# Fitting a nanobody to a charged helix on a Qipengyuania protein

A surface that mixes charges with greasy patches poses an awkward chemical problem. A binder has to cover the hydrophobic side chains while giving the charged ones next door something in return for the water they lose. Our target, an endonuclease domain-containing protein from Qipengyuania, offers such a surface: a helix with arginines and aspartates set among alanines and an isoleucine, flanked by strands and loops.

Target: MITGPRDTVKRARQLRSEMSVPERILWRHLRGRPRGLKFRRQHPAGAYIIDFYCARLRLAIEVDGWAHDSAETIKRDQAKSAFLRSQGIATTRIPAAAVMDDIEATITRLLDICDARASDLPEQ

Starting nanobody: EVKLVESGGGLVQPGGSLRLSCAASGSTVRYPYMGWYRQTPGKQRDLVADISDKGHTFYGDSVKGRFTISRDNTKNTVYLQMNSLKPEDTAVYYCYGLSTSLIDYWGQGTQVTVSS

The two are predicted to dock like this:
């Protein structure tokens, strides 16, 4: 592990207590294990923290915030996705507005993505 | 190489209609989701609508009831029918495709201008 797991785990624990409104709404649905899938919130992965992670699918789910227009934010998001891909972890992004506007349609969208990811993974 | 190619943008009067099309070309890539985002200068890109390969749709609140998304899975083509257009709909509209490998593909964008 490039950074100590202790530092990343401590940061992840702190972020769980500070989830945004869209993240809390999404978590409320994901904690119920839709389709039997277990999701973890604020999951540490290397130097990065994943908003929501499903280990069975090796799928990271990121809620895009409202302020996603700085060059540094875009560059950091690209680097995070590239790192996760190098570890066999796919990433999908959910607009915060989608969560706020229609959580049911957003969950349907997410579960369709989970189905596609499951079909794309190697056989067990 | 994968390319998303938009067409159908342009200038239209308030209350008018436009139909955007976007075709994915040059690959065997499958798209669980295809859709449209839009962006005005100085603002973030907003999700307008998207549709899964199973027909599940999402619409942003500002376009519900006025816009209809559809797709032709055999052609990897997504369509956006835009009715009752308002000046607030003026933006660059970007085609978007999410591959089964969860890689984002974006078109170059097409200008839609609603002005009298």

Every structure here is modelled, and each effect on binding comes from a calculation rather than an experiment. Residues are numbered sequentially along each chain, without an antibody numbering scheme. Each step mutates the template, meaning the best design so far, and is compared with it.

Step 1. With Y33R+K54Q+H56E+T100W in place, the binder is predicted to bind the target worse. In the template, Y33 of CDR1 and H56 of CDR2 hydrogen-bond to target D112, K54 forms a salt bridge with it, and T100 of CDR3 only grazes the target. The variant has no reliable pose. Putting glutamate beside that aspartate may be costly, but the mutations cannot be judged separately.

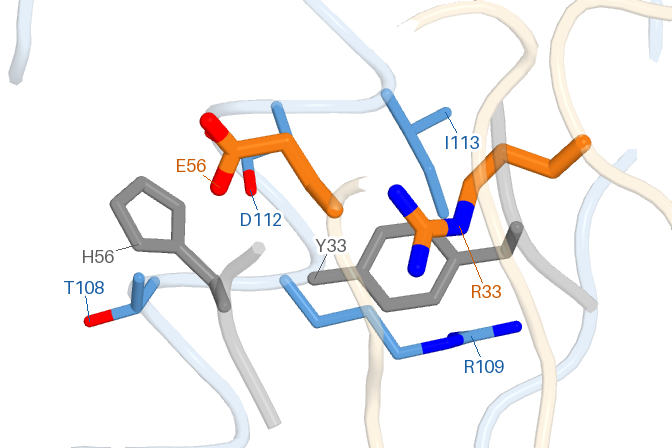
Y33R and H56E near target T108, R109, D112 and I113, with old side chains in gray, new ones in orange and target residues in blue. Here and below, any dashes link polar atoms that lie close in one sampled model; some don't hold up in repeat predictions, and the text doesn't count them.

Step 2. With K54Y, the modelled complex seems more loosely bound. The binder's lysine makes salt bridges with target D112 and D115, although it also sits near the positive R35. Tyrosine cannot pair charges, which may matter in this template, and the model finds no convincing placement for the variant.

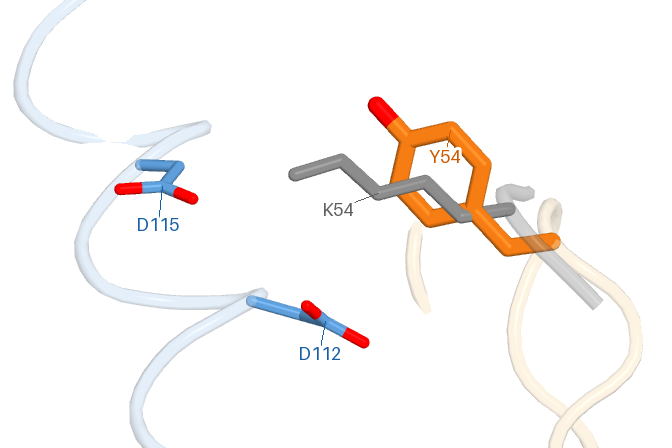
K54Y beside target D112 and D115.

Step 3. Due to Y33K+H56S+T100Y+S101T, the predicted interaction is undermined. The binder gives up the Y33 ring, which lies against target R109, D112 and I113, and the H56 ring, which lies against T108 and D112. Neither a flexible lysine nor a short serine offers that flat surface. The CDR3 mutations replace residues that hardly reach the target, and the new contacts are uncertain.

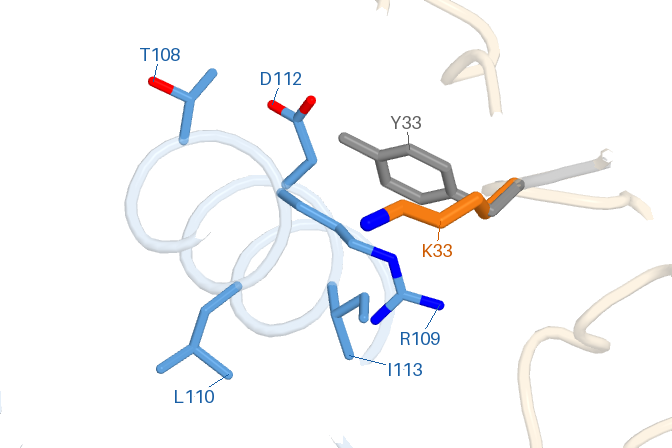
Y33K, overlaid on the template's pose, with target T108, R109, L110, D112 and I113.

Step 4. Carrying D50S+S52G+F58S+Y96I, the binder is expected to bind less well. In CDR2, D50 loses the charge that pairs with target R109, S52 loses the hydroxyl that bonds to D112, and F58 loses the ring that covers A98 and D102. Binder Y96 only brushes R109. Stripping so much from one face could explain why no dependable pose emerges.

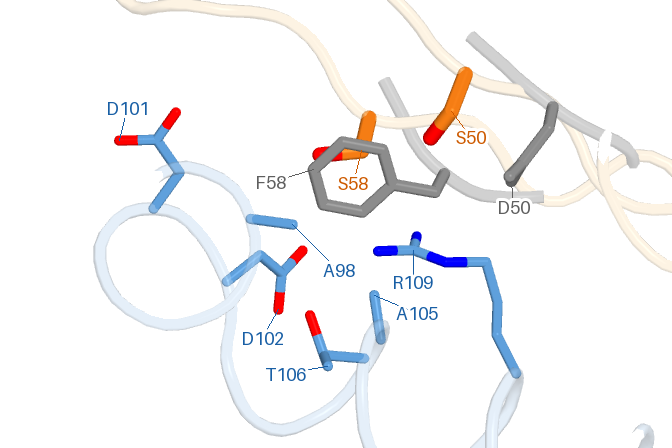
F58S and D50S with target A98, D101, D102, A105, T106 and R109.

Step 5. With Y33R+T57H+F58R+Y96I, the computed complex seems less tightly held. Binder T57 and Y96 are marginal contacts, whereas Y33 and F58 are aromatic rings resting on the target. Replacing both rings with arginine could crowd positive charge around target R109, though the pose is too uncertain to tell.

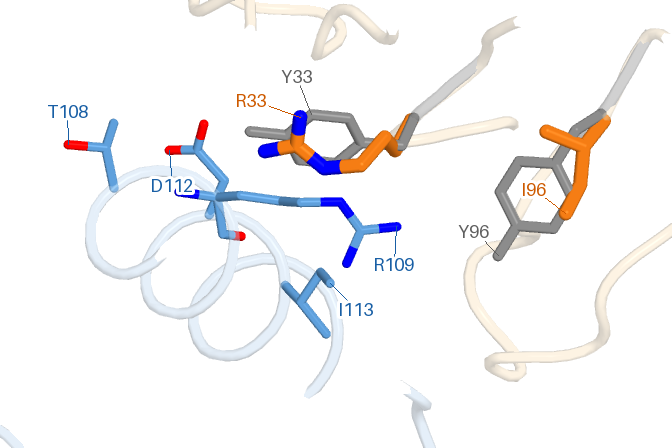
Y33R and Y96I, overlaid on the template's pose, with target T108, R109, D112 and I113.

Step 6. Due to Y31F+P32V+K54Y+S101G, the predicted interaction is greatly reinforced. In CDR1, V32 keeps the proline's contact with target A116 and adds packing on D112, while position 31 still makes no lasting contact. Binder Y54 gives up the lysine's salt bridges and merely skims D112, and G101, like the serine, hardly meets target D120. Binder Q44 also stops packing on target A67, and S52 on D112.

These contacts do not readily explain so large a gain. Since K54Y alone was a setback, its effect may depend on its companions, but none of them can be singled out. All four mutations enter the template.

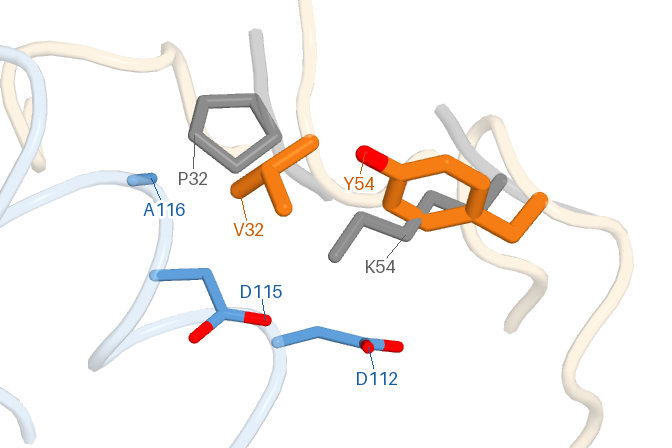
P32V and K54Y with target D112, D115 and A116.

Step 7. With S52A in place, the binder is predicted to bind far worse. This CDR2 serine now only brushes target D112, yet removing its hydroxyl leaves the model unable to place the binder with confidence. So light a contact does not explain the drop. The hydroxyl may help shape the loop or keep the aspartate's surroundings polar.

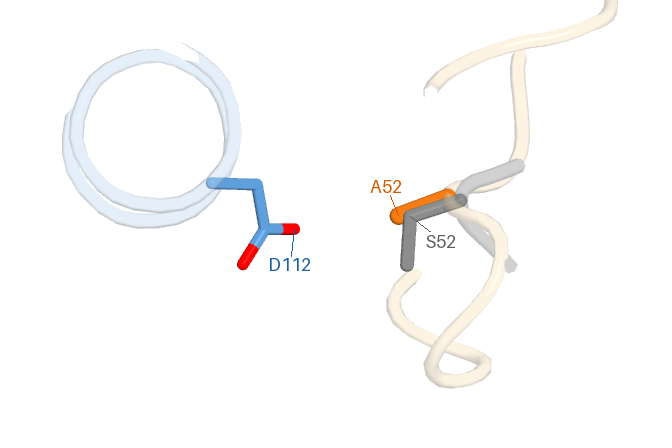
S52A, overlaid on the template's pose, beside target D112.

Step 8. With Y33D+Y54R+L98H+T100W, the modelled complex seems much more loosely bound. Binder Y33 hydrogen-bonds to target D112, which an aspartate would tend to repel. In CDR3, L98 covers target I113, a hydrophobic partner less suited to histidine. Either could contribute, as could the mutations at the peripheral positions 54 and 100, and no trustworthy pose is available.

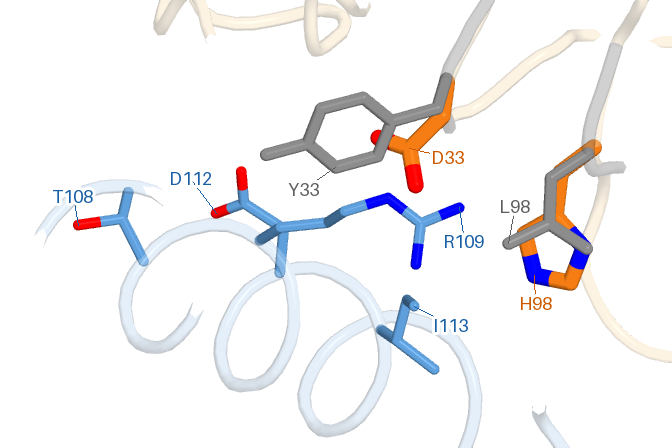
L98H and Y33D, overlaid on the template's pose, with target T108, R109, D112 and I113.

Step 9. Due to D50E, the predicted interaction is severely undermined. Binder D50 forms a salt bridge with target R109, and glutamate keeps the charge while adding just one methylene. Even so, the variant has no settled pose. The likely lesson is that this bridge needs the right reach as well as the right charge.

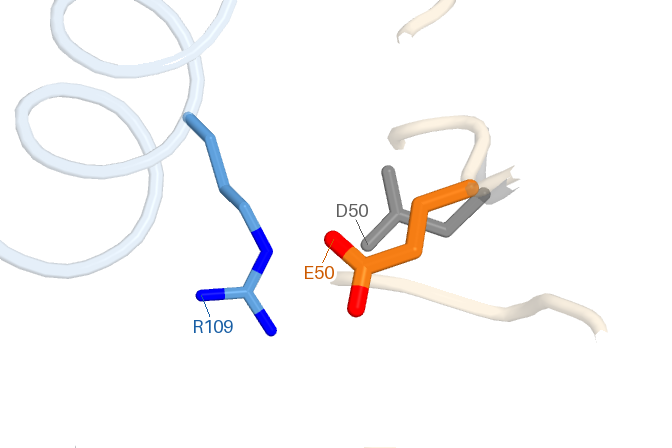
D50E, overlaid on the template's pose, beside target R109.

Step 10. Given Y33G+H56K+G101S+L102I, the binder is expected to bind much more weakly. Glycine removes the Y33 side chain from target R109 and D112, and lysine replaces the H56 ring against T108. In CDR3, position 101 returns to serine, and isoleucine moves the branch of L102, which rests on target I113 and R117. The placement is unreliable, and the blame cannot be divided.

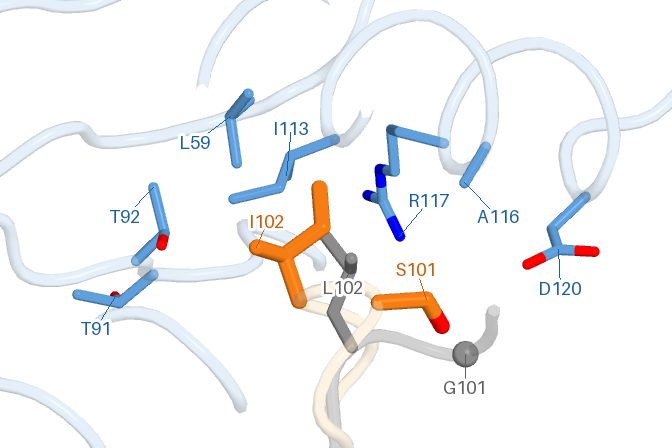
L102I and G101S with target L59, T91, T92, I113, A116, R117 and D120.

Step 11. With F58Y, the computed complex seems more loosely bound. Binder F58 packs on target A98, D102 and A105. Tyrosine keeps A98 and gains a hydrogen bond to target D101, but loses the other packing, and the backbone hydrogen bond from binder D61 to that same D101 disappears. The new bond apparently fails to pay for what it displaces.

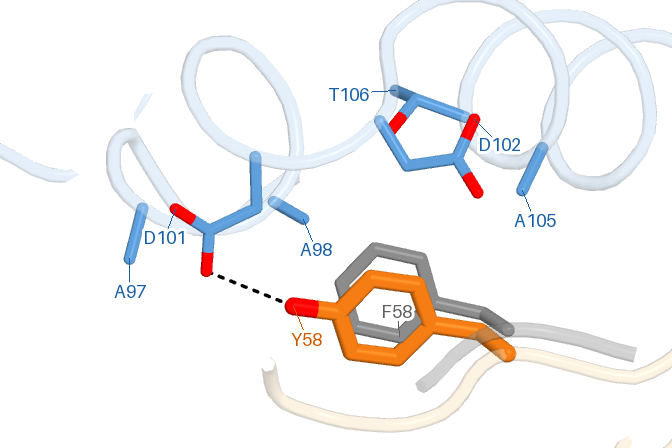
F58Y with target A97, A98, D101, D102, A105 and T106.

Step 12. Due to Y33W+S52Y+Y54R+F58A, the modelled interaction is badly weakened. Larger side chains replace binder Y33 and S52, both beside target D112, and arginine replaces Y54 at the same edge. Meanwhile, alanine removes the F58 ring from target A98, D102 and A105. Crowding in one place and a gap in another is a reasonable guess, with no firm pose to check it against.

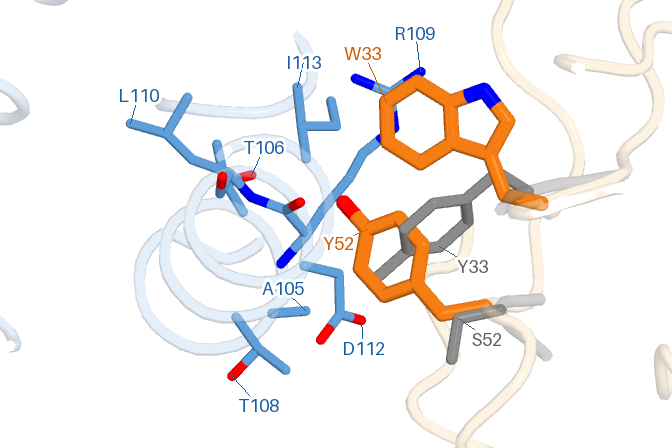
Y33W and S52Y, overlaid on the template's pose, with target A105, T106, T108, R109, L110, D112 and I113.

Step 13. With F58I in place, the binder is predicted to bind far worse. Isoleucine is hydrophobic too, but it is shorter and branches near the backbone. It probably cannot span target A98, D102 and A105 as the flat ring does, and the model cannot settle on a pose.

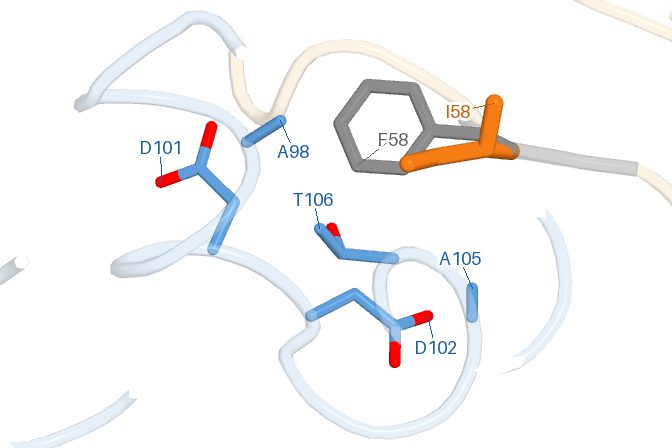
F58I with target A98, D101, D102, A105 and T106.

Step 14. With L102Y, the modelled complex seems far less tightly bound. The binder's leucine nestles against target I113 and R117, whose long aliphatic stem can serve as a greasy surface. A rigid ring with a polar tip may not fit there, although the variant's own contacts remain unresolved.

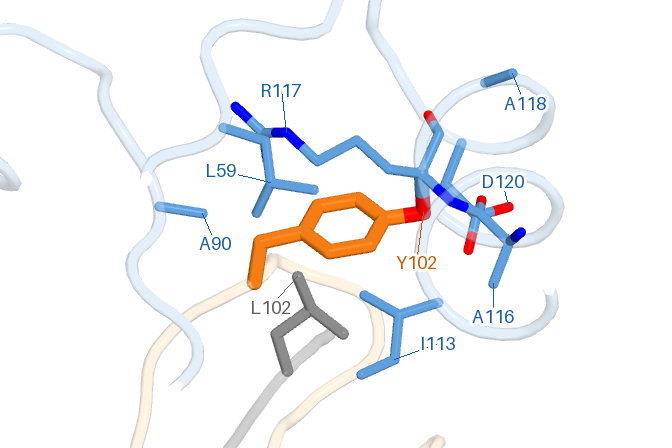
L102Y with target L59, A90, I113, A116, R117, A118 and D120.

Step 15. Due to Y33E+D50Y+T100F+L102W, the predicted interaction is heavily undermined. The binder loses the D50 salt bridge to target R109 and trades Y33, which donates a hydrogen bond to D112, for a like charge. Bulky rings also arrive in CDR3, near target A116 and I113. No credible pose results, which is consistent with the single mutations at binder positions 50 and 102.

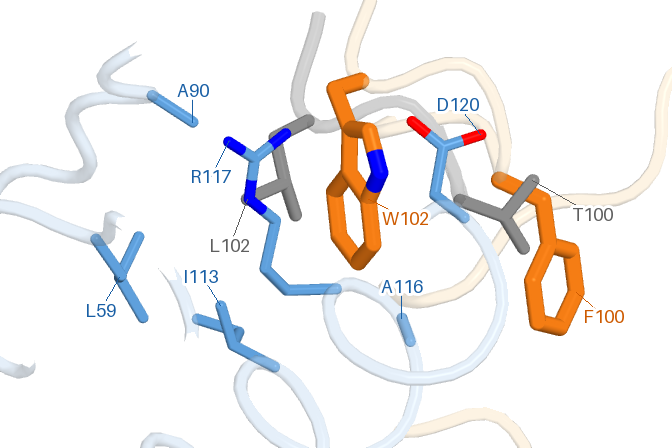
L102W and T100F, overlaid on the template's pose, with target L59, A90, I113, A116, R117 and D120.

Step 16. With G101N in place, the binder is predicted to bind the target better. The CDR3 glycine barely reaches target D120, and asparagine lightly touches both D120 and R85. A neutral amide suits a rim bearing both charges, but such faint contacts leave the gain largely unexplained. G101N joins the template.

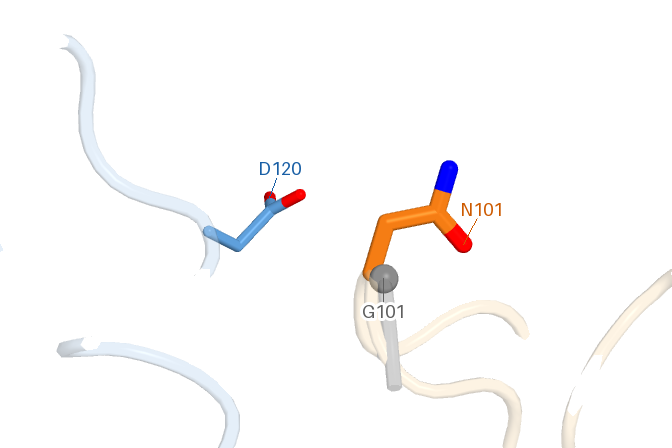
G101N beside target D120.

Step 17. With N101T, the computed complex seems much more loosely bound. The binder's threonine packs on target D120, where asparagine only brushed it, but the touch on R85 is gone and the pose shifts. A side chain branched close to the backbone may push the loop out of position, so closer contact need not help.

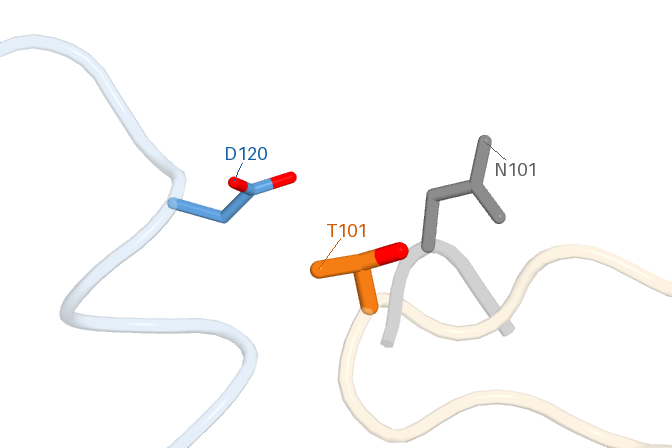
N101T beside target D120.

Step 18. Due to F58M, the predicted interaction is sharply undermined. In this template, binder F58 lies on target A98 and D102. Methionine keeps A98 and reaches A105 and R109 instead of D102, while binder S52 regains a hydrogen bond to target D112. These additions do not rescue it. As with tyrosine, packing on target D102 is lost, suggesting that the exact seating of the phenyl ring matters.

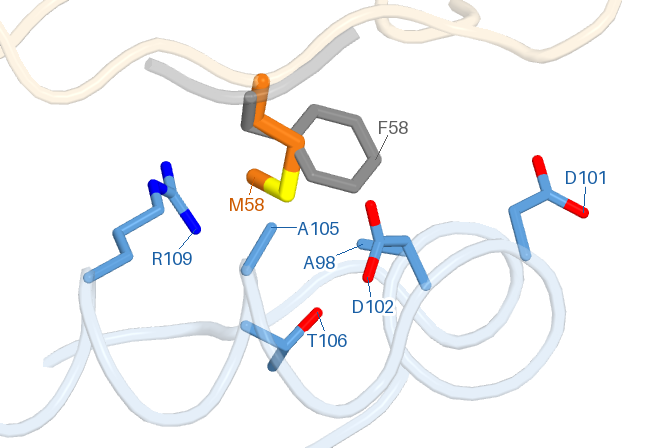
F58M with target A98, D101, D102, A105, T106 and R109.

The best design overall comes from step 16 and carries Y31F+P32V+K54Y+S101N relative to the start. It is predicted to bind far better than the starting nanobody, with a confidently modelled interface.

Final nanobody: EVKLVESGGGLVQPGGSLRLSCAASGSTVRFVYMGWYRQTPGKQRDLVADISDYGHTFYGDSVKGRFTISRDNTKNTVYLQMNSLKPEDTAVYYCYGLSTNLIDYWGQGTQVTVSS

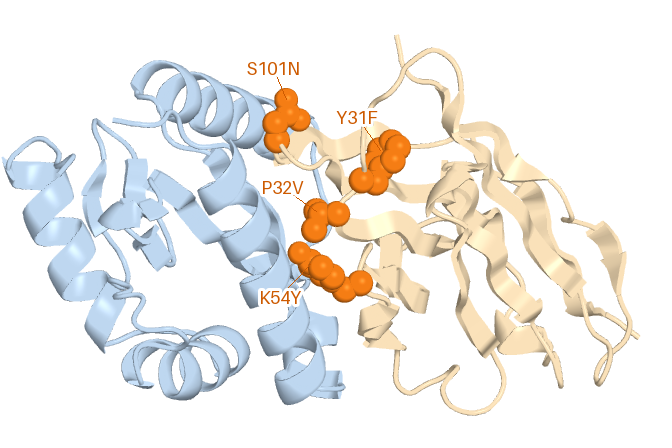
The final complex, with the target in pale blue, the binder in pale orange and side chains that differ from the start as orange spheres.

So what does this target want? The predictions favor precise partners for its R109 and D112. On the binder, that means a short acidic D50 for the salt bridge to R109, and the rings of Y33 and H56 to pack on the helix and hydrogen-bond to D112. Those rings were only ever mutated in combinations, so their individual weight is uncertain. Binder S52 is best left with its hydroxyl.

Around this polar center, the predictions favor closely fitted hydrophobic side chains: F58 on target A98 and D102, L98 on I113, L102 on I113 and R117, and V32 on D112 and A116. The binder's framework contributes too, with L47 on target P95, D61 bonding through its backbone to target D101, and K64 pairing with target D102.

The gains come from the binder's edges, through the combined mutations at positions 31, 32, 54 and 101 and then asparagine at 101. The models argue against lengthening D50, swapping F58 even for a similar residue, putting an aromatic ring at binder position 102 or placing threonine at 101. They also caution against trading established packing for an extra hydrogen bond.